A phenylalanine on one helix of 3-hydroxyacyl-CoA dehydrogenase, flanked by leucines and lying beside a β-strand, marked the site at which a nanobody (VHH) was modelled. All structures and binding outcomes described here were predicted by computation, and none was measured in an experiment.

The target sequence was: MRQDRFAGLHFFNPVPMMKLVEVIKTPMTSQKTYESLIDFTKALGKHPVSCKDTPGFIVNRLLVPYLMEAVRLYERGDASMEDIDTSMKLGAGYPMGPFELLDYVGLDTVKFILDGWYETDAKNPLFQPVMSLKKLVAENKLGKKTGEGYYKYK

The starting nanobody sequence was: EVQLVESGGGLVQAGGSLRLFCAASGFTSDFDVPSWLRQAPGKRREWVALIDTGGITRYADSVKDRFTISRDNAKNTVSLQMNSLKPEDTAIYFCARYELYRGGGGTQVGVYWGQGTQVTVSS

A model of the two together, with the target as the first chain:
Amino acid sequence: MRQDRFAGLHFFNPVPMMKLVEVIKTPMTSQKTYESLIDFTKALGKHPVSCKDTPGFIVNRLLVPYLMEAVRLYERGDASMEDIDTSMKLGAGYPMGPFELLDYVGLDTVKFILDGWYETDAKNPLFQPVMSLKKLVAENKLGKKTGEGYYKYK
Amino acid sequence: EVQLVESGGGLVQAGGSLRLFCAASGFTSDFDVPSWLRQAPGKRREWVALIDTGGITRYADSVKDRFTISRDNAKNTVSLQMNSLKPEDTAIYFCARYELYRGGGGTQVGVYWGQGTQVTVSS
């Protein structure tokens, strides 16, 4: 197998709607292979970005810890979920607040990612288990797809 | 032993036509995207045309309406019909194939290309 001819492509769901593709360059990936995969991604109508083969690549690596910090802020009693969501939308221009986004993505998906990172780096404060997330997933309150997560939906 | 062999290049007058062919062998993936790339002297390799896994053809803006990619699965060949050729189309043309492998951690993509065939469009 020619390892220099391969790279990873990480698509975002729903794939027809999401333009971002993370192109995962390994130490073995040749420059010609990388450049070809960038062009290929663009030809599919996607916007490529580059990342090394590191857990969570770019988006999940930054977003999952951010979401967990929002949950930790709430669990400490420092602010309500609604005010945290409003603050991030109005104060930082996010399209969704963190609790809205957790329910949109799915609590099971986020917990699966976090648990994997915790197993490999248990001392990292950003990866520590979050009690409300654990509880909601155990209760099958997984977000919008189940009608309830952090919020209730119809 | 994956191989891609291009043919059909040559010298042609502006406004003329050429048809390129690509013969492929040794591939094992059921999901691939055949493509044509080109490289003009002193420029980076650029994408020209592809057939996606759903069979939809896509083209670079510079060749749209002039070039047509097609595939013959029975013969495992891919062709590029090039009409209304311009001097700017002068390049080495490469047959390429992007092979997709899905796994638990996402999609791995391998890319293969041949040695290329020269197309020269004279004024």
């Amino acid at each position: 197998m020619r390892q220099d001819r391969f790279a990873g492509l990480h698509f975002f769901n729903p794939v027809p709607m999401m333009k971002l593709v993370e192109v995962i360059k390994t130490p073995m990936t040749s420059q010609k292979t990388y450049e070809s995969l960038i062009d290929f991604t663009k030809a599919l109508g996607k916007h490529p970005v580059s990342c090394k083969d590191t857990p969570g690549f770019i988006v999940n690596r930054l977003l999952v810890p951010y979401l967990m910090e929002a949950v930790r802020l709430y669990e400490r009693g420092d602010a309500s979920m609604e005010d945290i969501d409003t603050s991030m939308k109005l104060g930082a221009g996010y399209p969704m607040g963190p609790f809205e986004l957790l329910d949109y993505v799915g609590l099971d998906t986020v917990k699966f990612i976090l648990d994997g990172w915790y197993e490999t780096d248990a001392k990292n404060p950003l990866f520590q288990p979050v009690m409300s997330l654990k509880k909601l997933v155990a209760e099958n309150k997984l977000g919008k797809k189940t009608g309830e997560g952090y919020y209730k939906y119809k | 032993e994956v191989q891609l062999v291009e043919s059909g290049g040559g010298l042609v007058q502006a406004g003329g036509s050429l048809r390129l062919f690509c013969a492929a062998s040794g591939f094992t993936s059921d999901f691939d995207v055949p493509s044509w790339l080109r490289q003009a002297p002193g420029k980076r390799r650029e994408w020209v045309a592809l057939i996606d896994t759903g069979g939809i053809t896509r083209y670079a803006d510079s060749v749209k309406d002039r070039f047509t990619i097609s595939r013959d699965n029975a013969k495992n060949t891919v062709s590029l019909q090039m009409n209304s050729l311009k001097p700017e189309d002068t390049a080495i043309y490469f047959c390429a194939r992007y092979e997709l492998y899905r796994g638990g951690g996402g999609t791995q993509v391998g890319v293969y290309w041949g040695q290329g065939t020269q197309v020269t469009v004279s004024s």

Residues are numbered sequentially along each chain, not by an antibody scheme. In the starting model, binder V33 and Y98 met the phenylalanine, target F40, while CDR3 residues T107, V109 and V111 formed backbone hydrogen bonds with target L9, A7 and R5. A script chose the mutations and applied them to the running best, initially the starting nanobody.

The first design carried R58N in CDR2, where the arginine lay against target L44 and hydrogen-bonded to its backbone. Predicted binding was essentially unchanged, and the mutation was not kept. The asparagine bonded to the backbone of target A43 instead, so one polar contact may have substituted for the other.

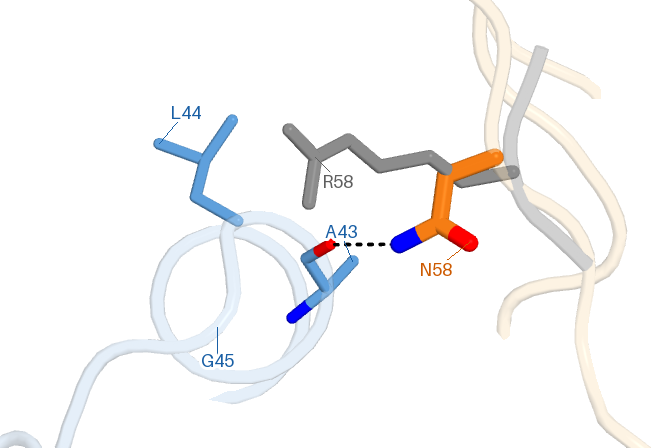
R58N is shown with target A43, L44 and G45, with the old side chain in gray, the new one in orange and target residues in blue. These views use one predicted model apiece and draw its polar contacts as dashes; some don't hold up in repeat predictions, and the text doesn't count them.

V111H replaced a CDR3 valine that bonded through its backbone to target R5 and rested against T33 and S36. Computed binding went down sharply, and V111 was retained. The variant could not be placed reliably on the target. A larger, polar ring may not fit between the paired backbone and the helix.

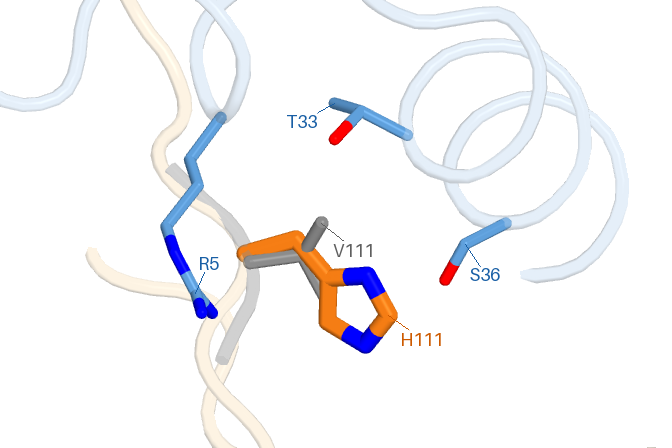
V111H is shown with target R5, T33 and S36.

Y98D altered the CDR3 tyrosine that hydrogen-bonded to target S36 and contacted S36, L37 and F40. The design underperformed the running best by a wide margin in silico and was discarded. No dependable binding mode emerged, plausibly because aspartate removed the ring and brought a charge to a largely nonpolar patch.

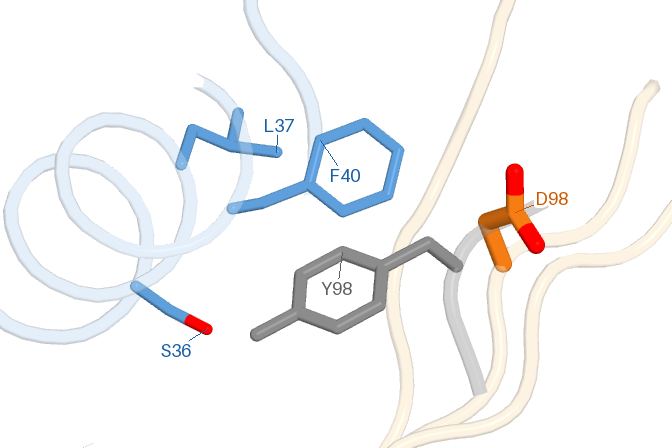
Y98D is overlaid on the earlier design's pose, beside target S36, L37 and F40.

In V109E, the mutated CDR3 residue had paired with the backbone of target A7 and touched L9 and L37. Predicted affinity decreased greatly, so the valine stayed. The bound arrangement was uncertain, but burying a carboxylate between leucines would be expected to cost hydration without supplying a charged partner.

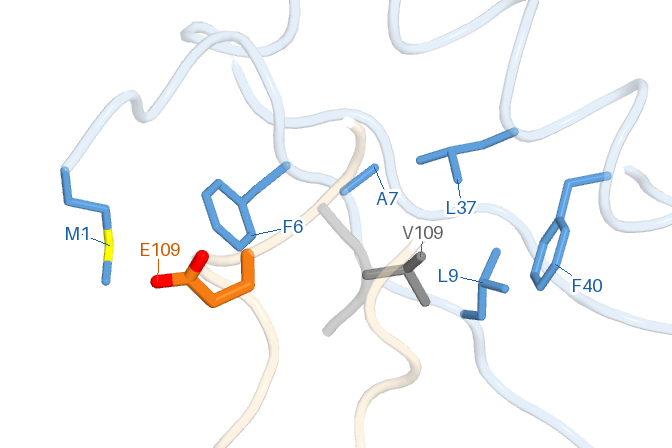
V109E is overlaid on the earlier design's pose, among target residues including A7, L9, L37 and F40.

G106Y added a side chain at a CDR3 glycine that had no consistent contact with the target. Predicted binding was improved, and this design became the running best. The tyrosine lay against target G8, H10, I24 and F57. Its ring probably helped by covering unused surface, where target G8, having no side chain, left room for it.

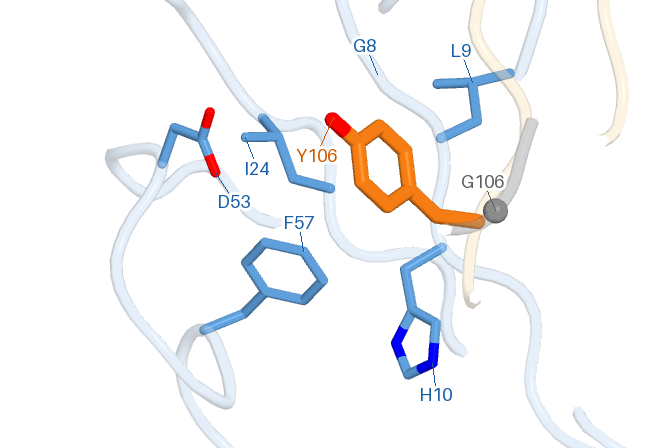
G106Y is shown with target G8, L9, H10, I24, D53 and F57.

V33L lengthened the CDR1 side chain that touched target F40. The mutation was predicted to destabilize the complex and was dropped. Leucine still touched F40, so the contacts did not explain the loss, although the compact, branched valine may have fitted the space better.

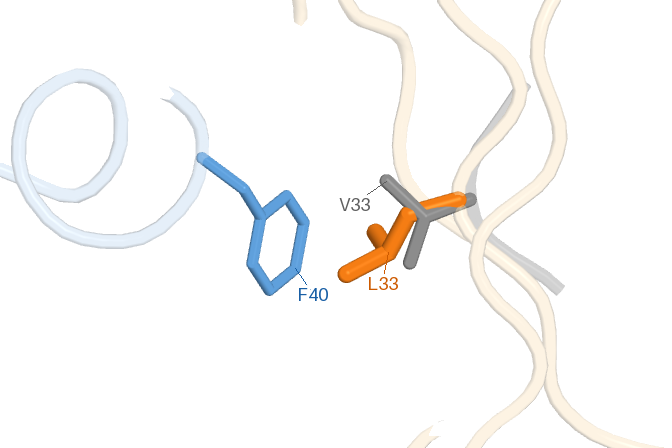
V33L is shown beside target F40.

V109F put an aromatic ring in place of the binder valine next to target L9 and L37. Computed binding went down, and the running best stood. Phenylalanine preserved the backbone bond to target A7 and the L9 contact, but met F40 instead of L37. Taken with V109E, this suggested a preference for a side chain that is both small and nonpolar.

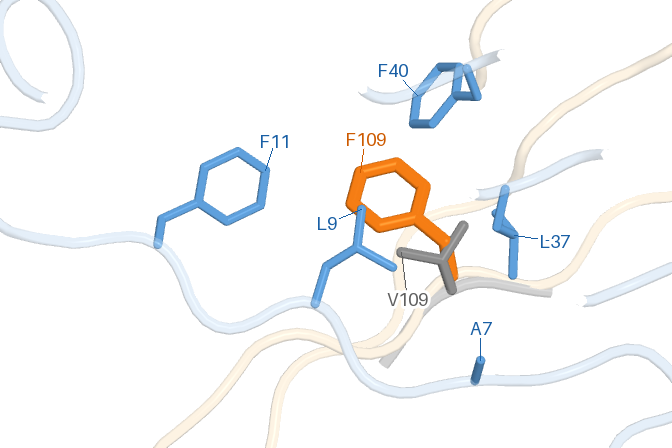
V109F is shown with target A7, L9, F11, L37 and F40.

Y98L exchanged the binder tyrosine spanning target S36, L37 and F40 for an aliphatic residue. Predicted binding was greatly reduced, and the mutation was rejected. Leucine reached only F40 and offered no hydrogen bond to S36. Nonpolar character alone therefore seemed unable to replace the reach and hydroxyl group of tyrosine.

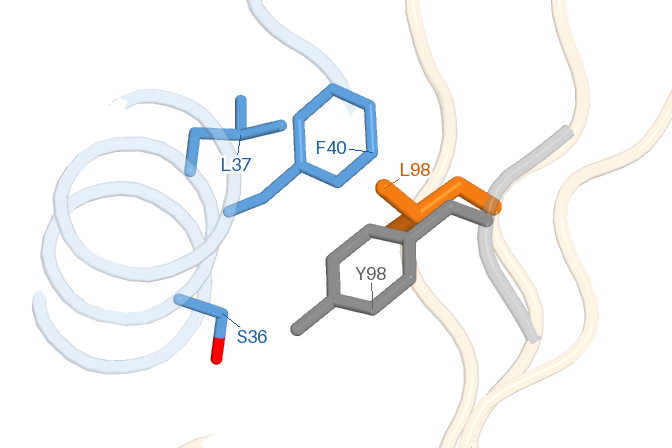
Y98L is shown with target S36, L37 and F40.

G105D and T107Y were introduced together in CDR3, where G105 grazed target H10 and T107 paired with the backbone of target L9. Predicted affinity increased, and both mutations joined G106Y in the running best. D105 remained marginal to the interface, whereas Y107 kept the backbone bond and gained contact with target F11. The aromatic contact was the likelier cause, although this design did not separate the two mutations.

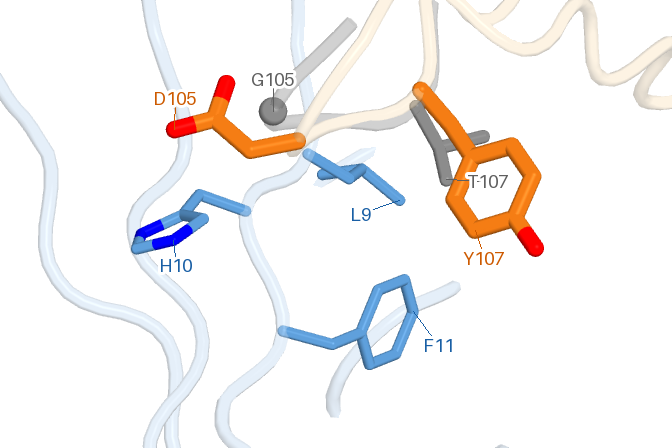
T107Y and G105D are shown with target L9, H10 and F11.

The next design combined Y107F, at the residue touching target F11, with Q108L, at a CDR3 glutamine that only brushed target F6, A7 and G8. Computed binding stayed about level, and neither mutation was adopted. F107 retained the L9 backbone bond and the F11 contact, while L108 settled against F6. The tyrosine hydroxyl may have been dispensable, but opposing effects of the two mutations could not be excluded.

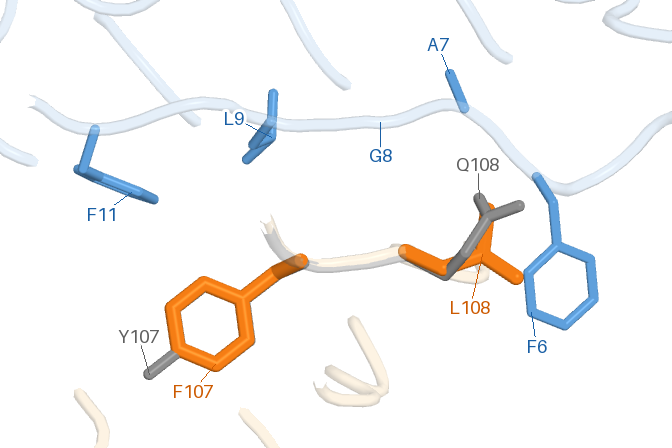
Y107F and Q108L are shown with target F6, A7, G8, L9 and F11.

L50V and Y98V shortened two binder side chains, the CDR2 leucine against target A43 and L44 and the tyrosine against target S36, L37 and F40. This pair underperformed in silico and was set aside. V50 lost L44, and V98 kept L37 and F40 but lost S36, including the hydrogen bond. Either loss could have contributed.

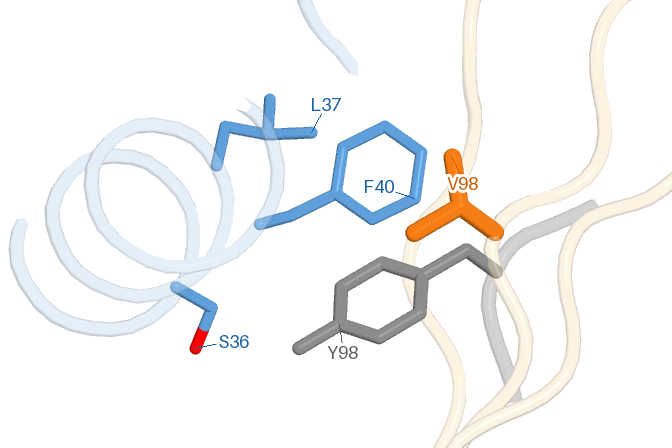
Y98V is shown with target S36, L37 and F40.

L100F enlarged a CDR3 leucine that made no persistent contact with the target. The mutation was predicted to stabilize the complex and was carried into the running best. The new ring touched both target L9 and F40. It probably filled a nonpolar space between strand and helix that leucine had not occupied steadily.

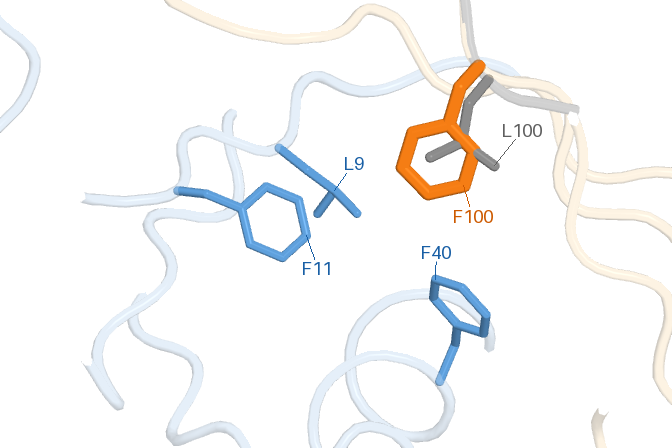
L100F is shown with target L9, F11 and F40.

V33T was then paired with Q108L, changing the binder valine on target F40 and the glutamine that skimmed target F6, A7 and G8. Computed binding went down steeply, and both mutations were discarded. The model gave no trustworthy placement from which to read contacts. A hydroxyl beside F40 might have been unfavorable, but the loss could not be assigned to either mutation from this design.

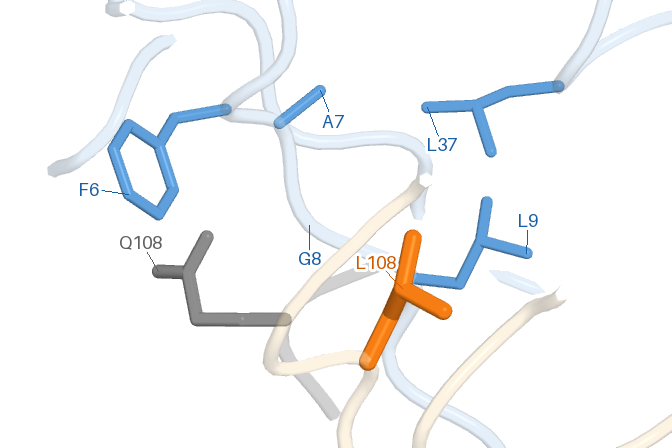
Q108L is shown with target F6, A7, G8, L9 and L37.

Y112D placed an acid at the CDR3 position where tyrosine leaned on target R5. Predicted affinity showed no clear change, so Y112 remained. Binder D112 and E99 both formed salt bridges with R5, binder W113 gained contact with target S36, and binder V111 lost a contact it had by then made with target L37. The new charge pairs may only have offset the lost packing, as salt bridges exposed to water often yield little net energy.

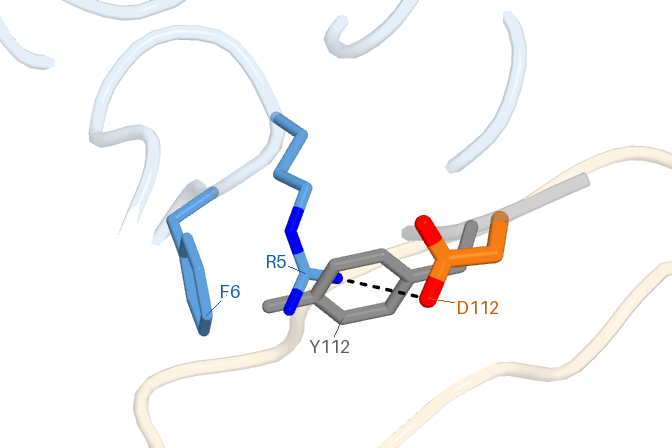
Y112D is shown with target R5 and F6.

Q108L was also made alone, again replacing the glutamine in light contact with target F6, A7 and G8. Predicted binding was strongly reduced, and the glutamine was kept. No reliable complex was obtained, and the sparse contacts of Q108 did not explain why. This mutation could thus have accounted for the loss seen alongside V33T. Its earlier tolerance, in a binder with F107 and L100, suggested that its effect depended on the rest of the loop.

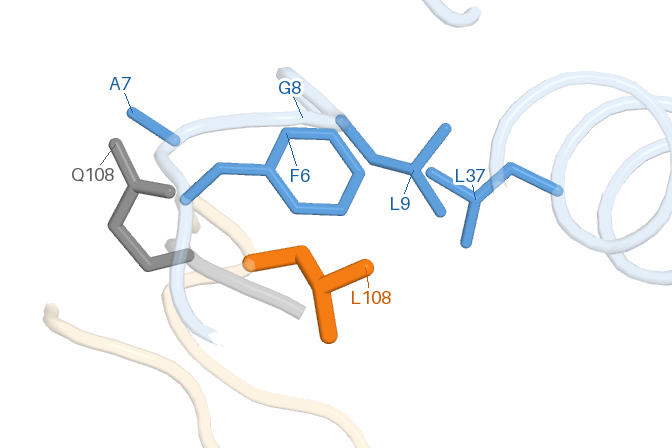
Q108L is shown among target F6, A7, G8, L9 and L37.

D105R reversed the charge of the binder residue at the fringe of target H10. The design performed about as well as the running best in silico and did not replace it. Arginine made only glancing contact with target H10, G56 and F57, consistent with a peripheral position where charge mattered little.

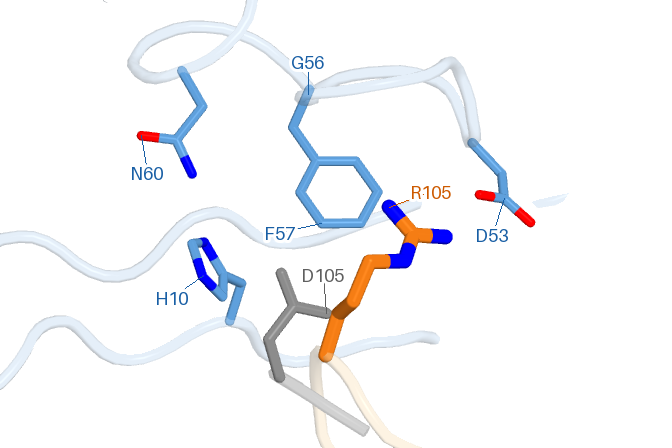
D105R is shown with target H10, D53, G56, F57 and N60.

D105G restored the original glycine in place of the aspartate that grazed target H10. Computed binding held roughly steady, and D105 was left in place. Glycine made similarly faint contact with H10. The reversion implied that T107Y had supplied the gain when it was introduced with G105D.

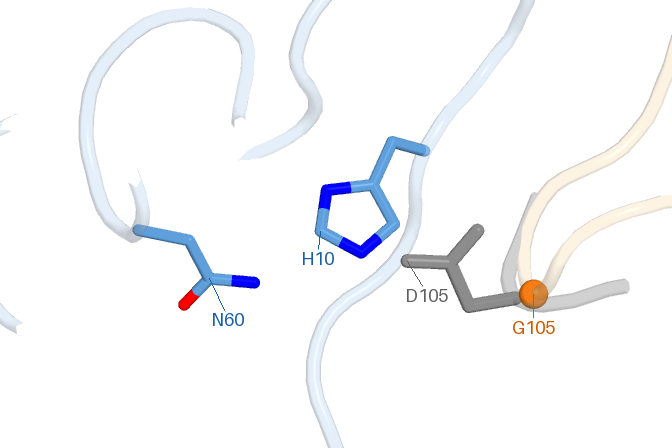
D105G is shown with target H10 and N60.

The best design overall carried L100F, G105D, G106Y and T107Y, all in CDR3. Its predicted binding was greatly improved over the start, although the modelled interface was only moderately confident.

Its sequence was: EVQLVESGGGLVQAGGSLRLFCAASGFTSDFDVPSWLRQAPGKRREWVALIDTGGITRYADSVKDRFTISRDNAKNTVSLQMNSLKPEDTAIYFCARYEFYRGGDYYQVGVYWGQGTQVTVSS

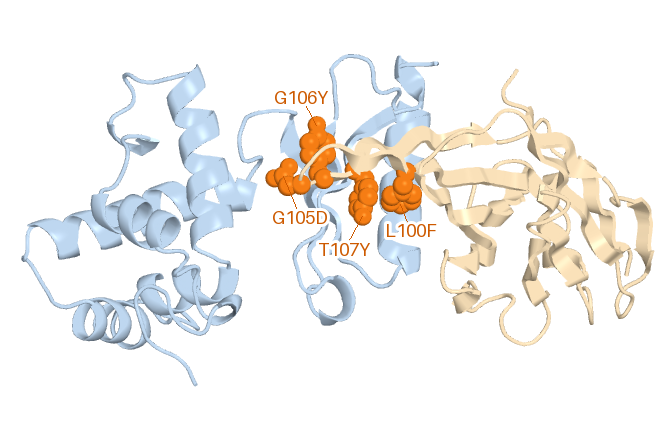
The whole final complex is shown with the target in pale blue, the binder in pale orange and the side chains that differ from the start as orange spheres.

Taken together, the predictions favored a binder that pairs its CDR3 backbone with target R5, A7 and L9 through positions 111, 109 and 107, and covers the neighboring nonpolar surface with aromatic rings. They favored tyrosine at binder position 98 for target S36, L37 and F40, phenylalanine at 100 between target L9 and F40, tyrosine at 106 over target G8, H10, I24 and F57, and an aromatic residue at 107 against target F11. Binder W47, L50 and R58 completed the modelled interface at target A43 and L44.

At binder positions 33, 109 and 111, valine was preferred over every larger residue tried. Position 105 accepted either charge or glycine, and neither asparagine at 58 nor a salt bridge from 112 brought a computed gain. The changes to avoid, on these predictions, were acids at 98 or 109, smaller replacements for Y98, added bulk at the three valines, and leucine at 108 in a loop carrying F100 and Y107.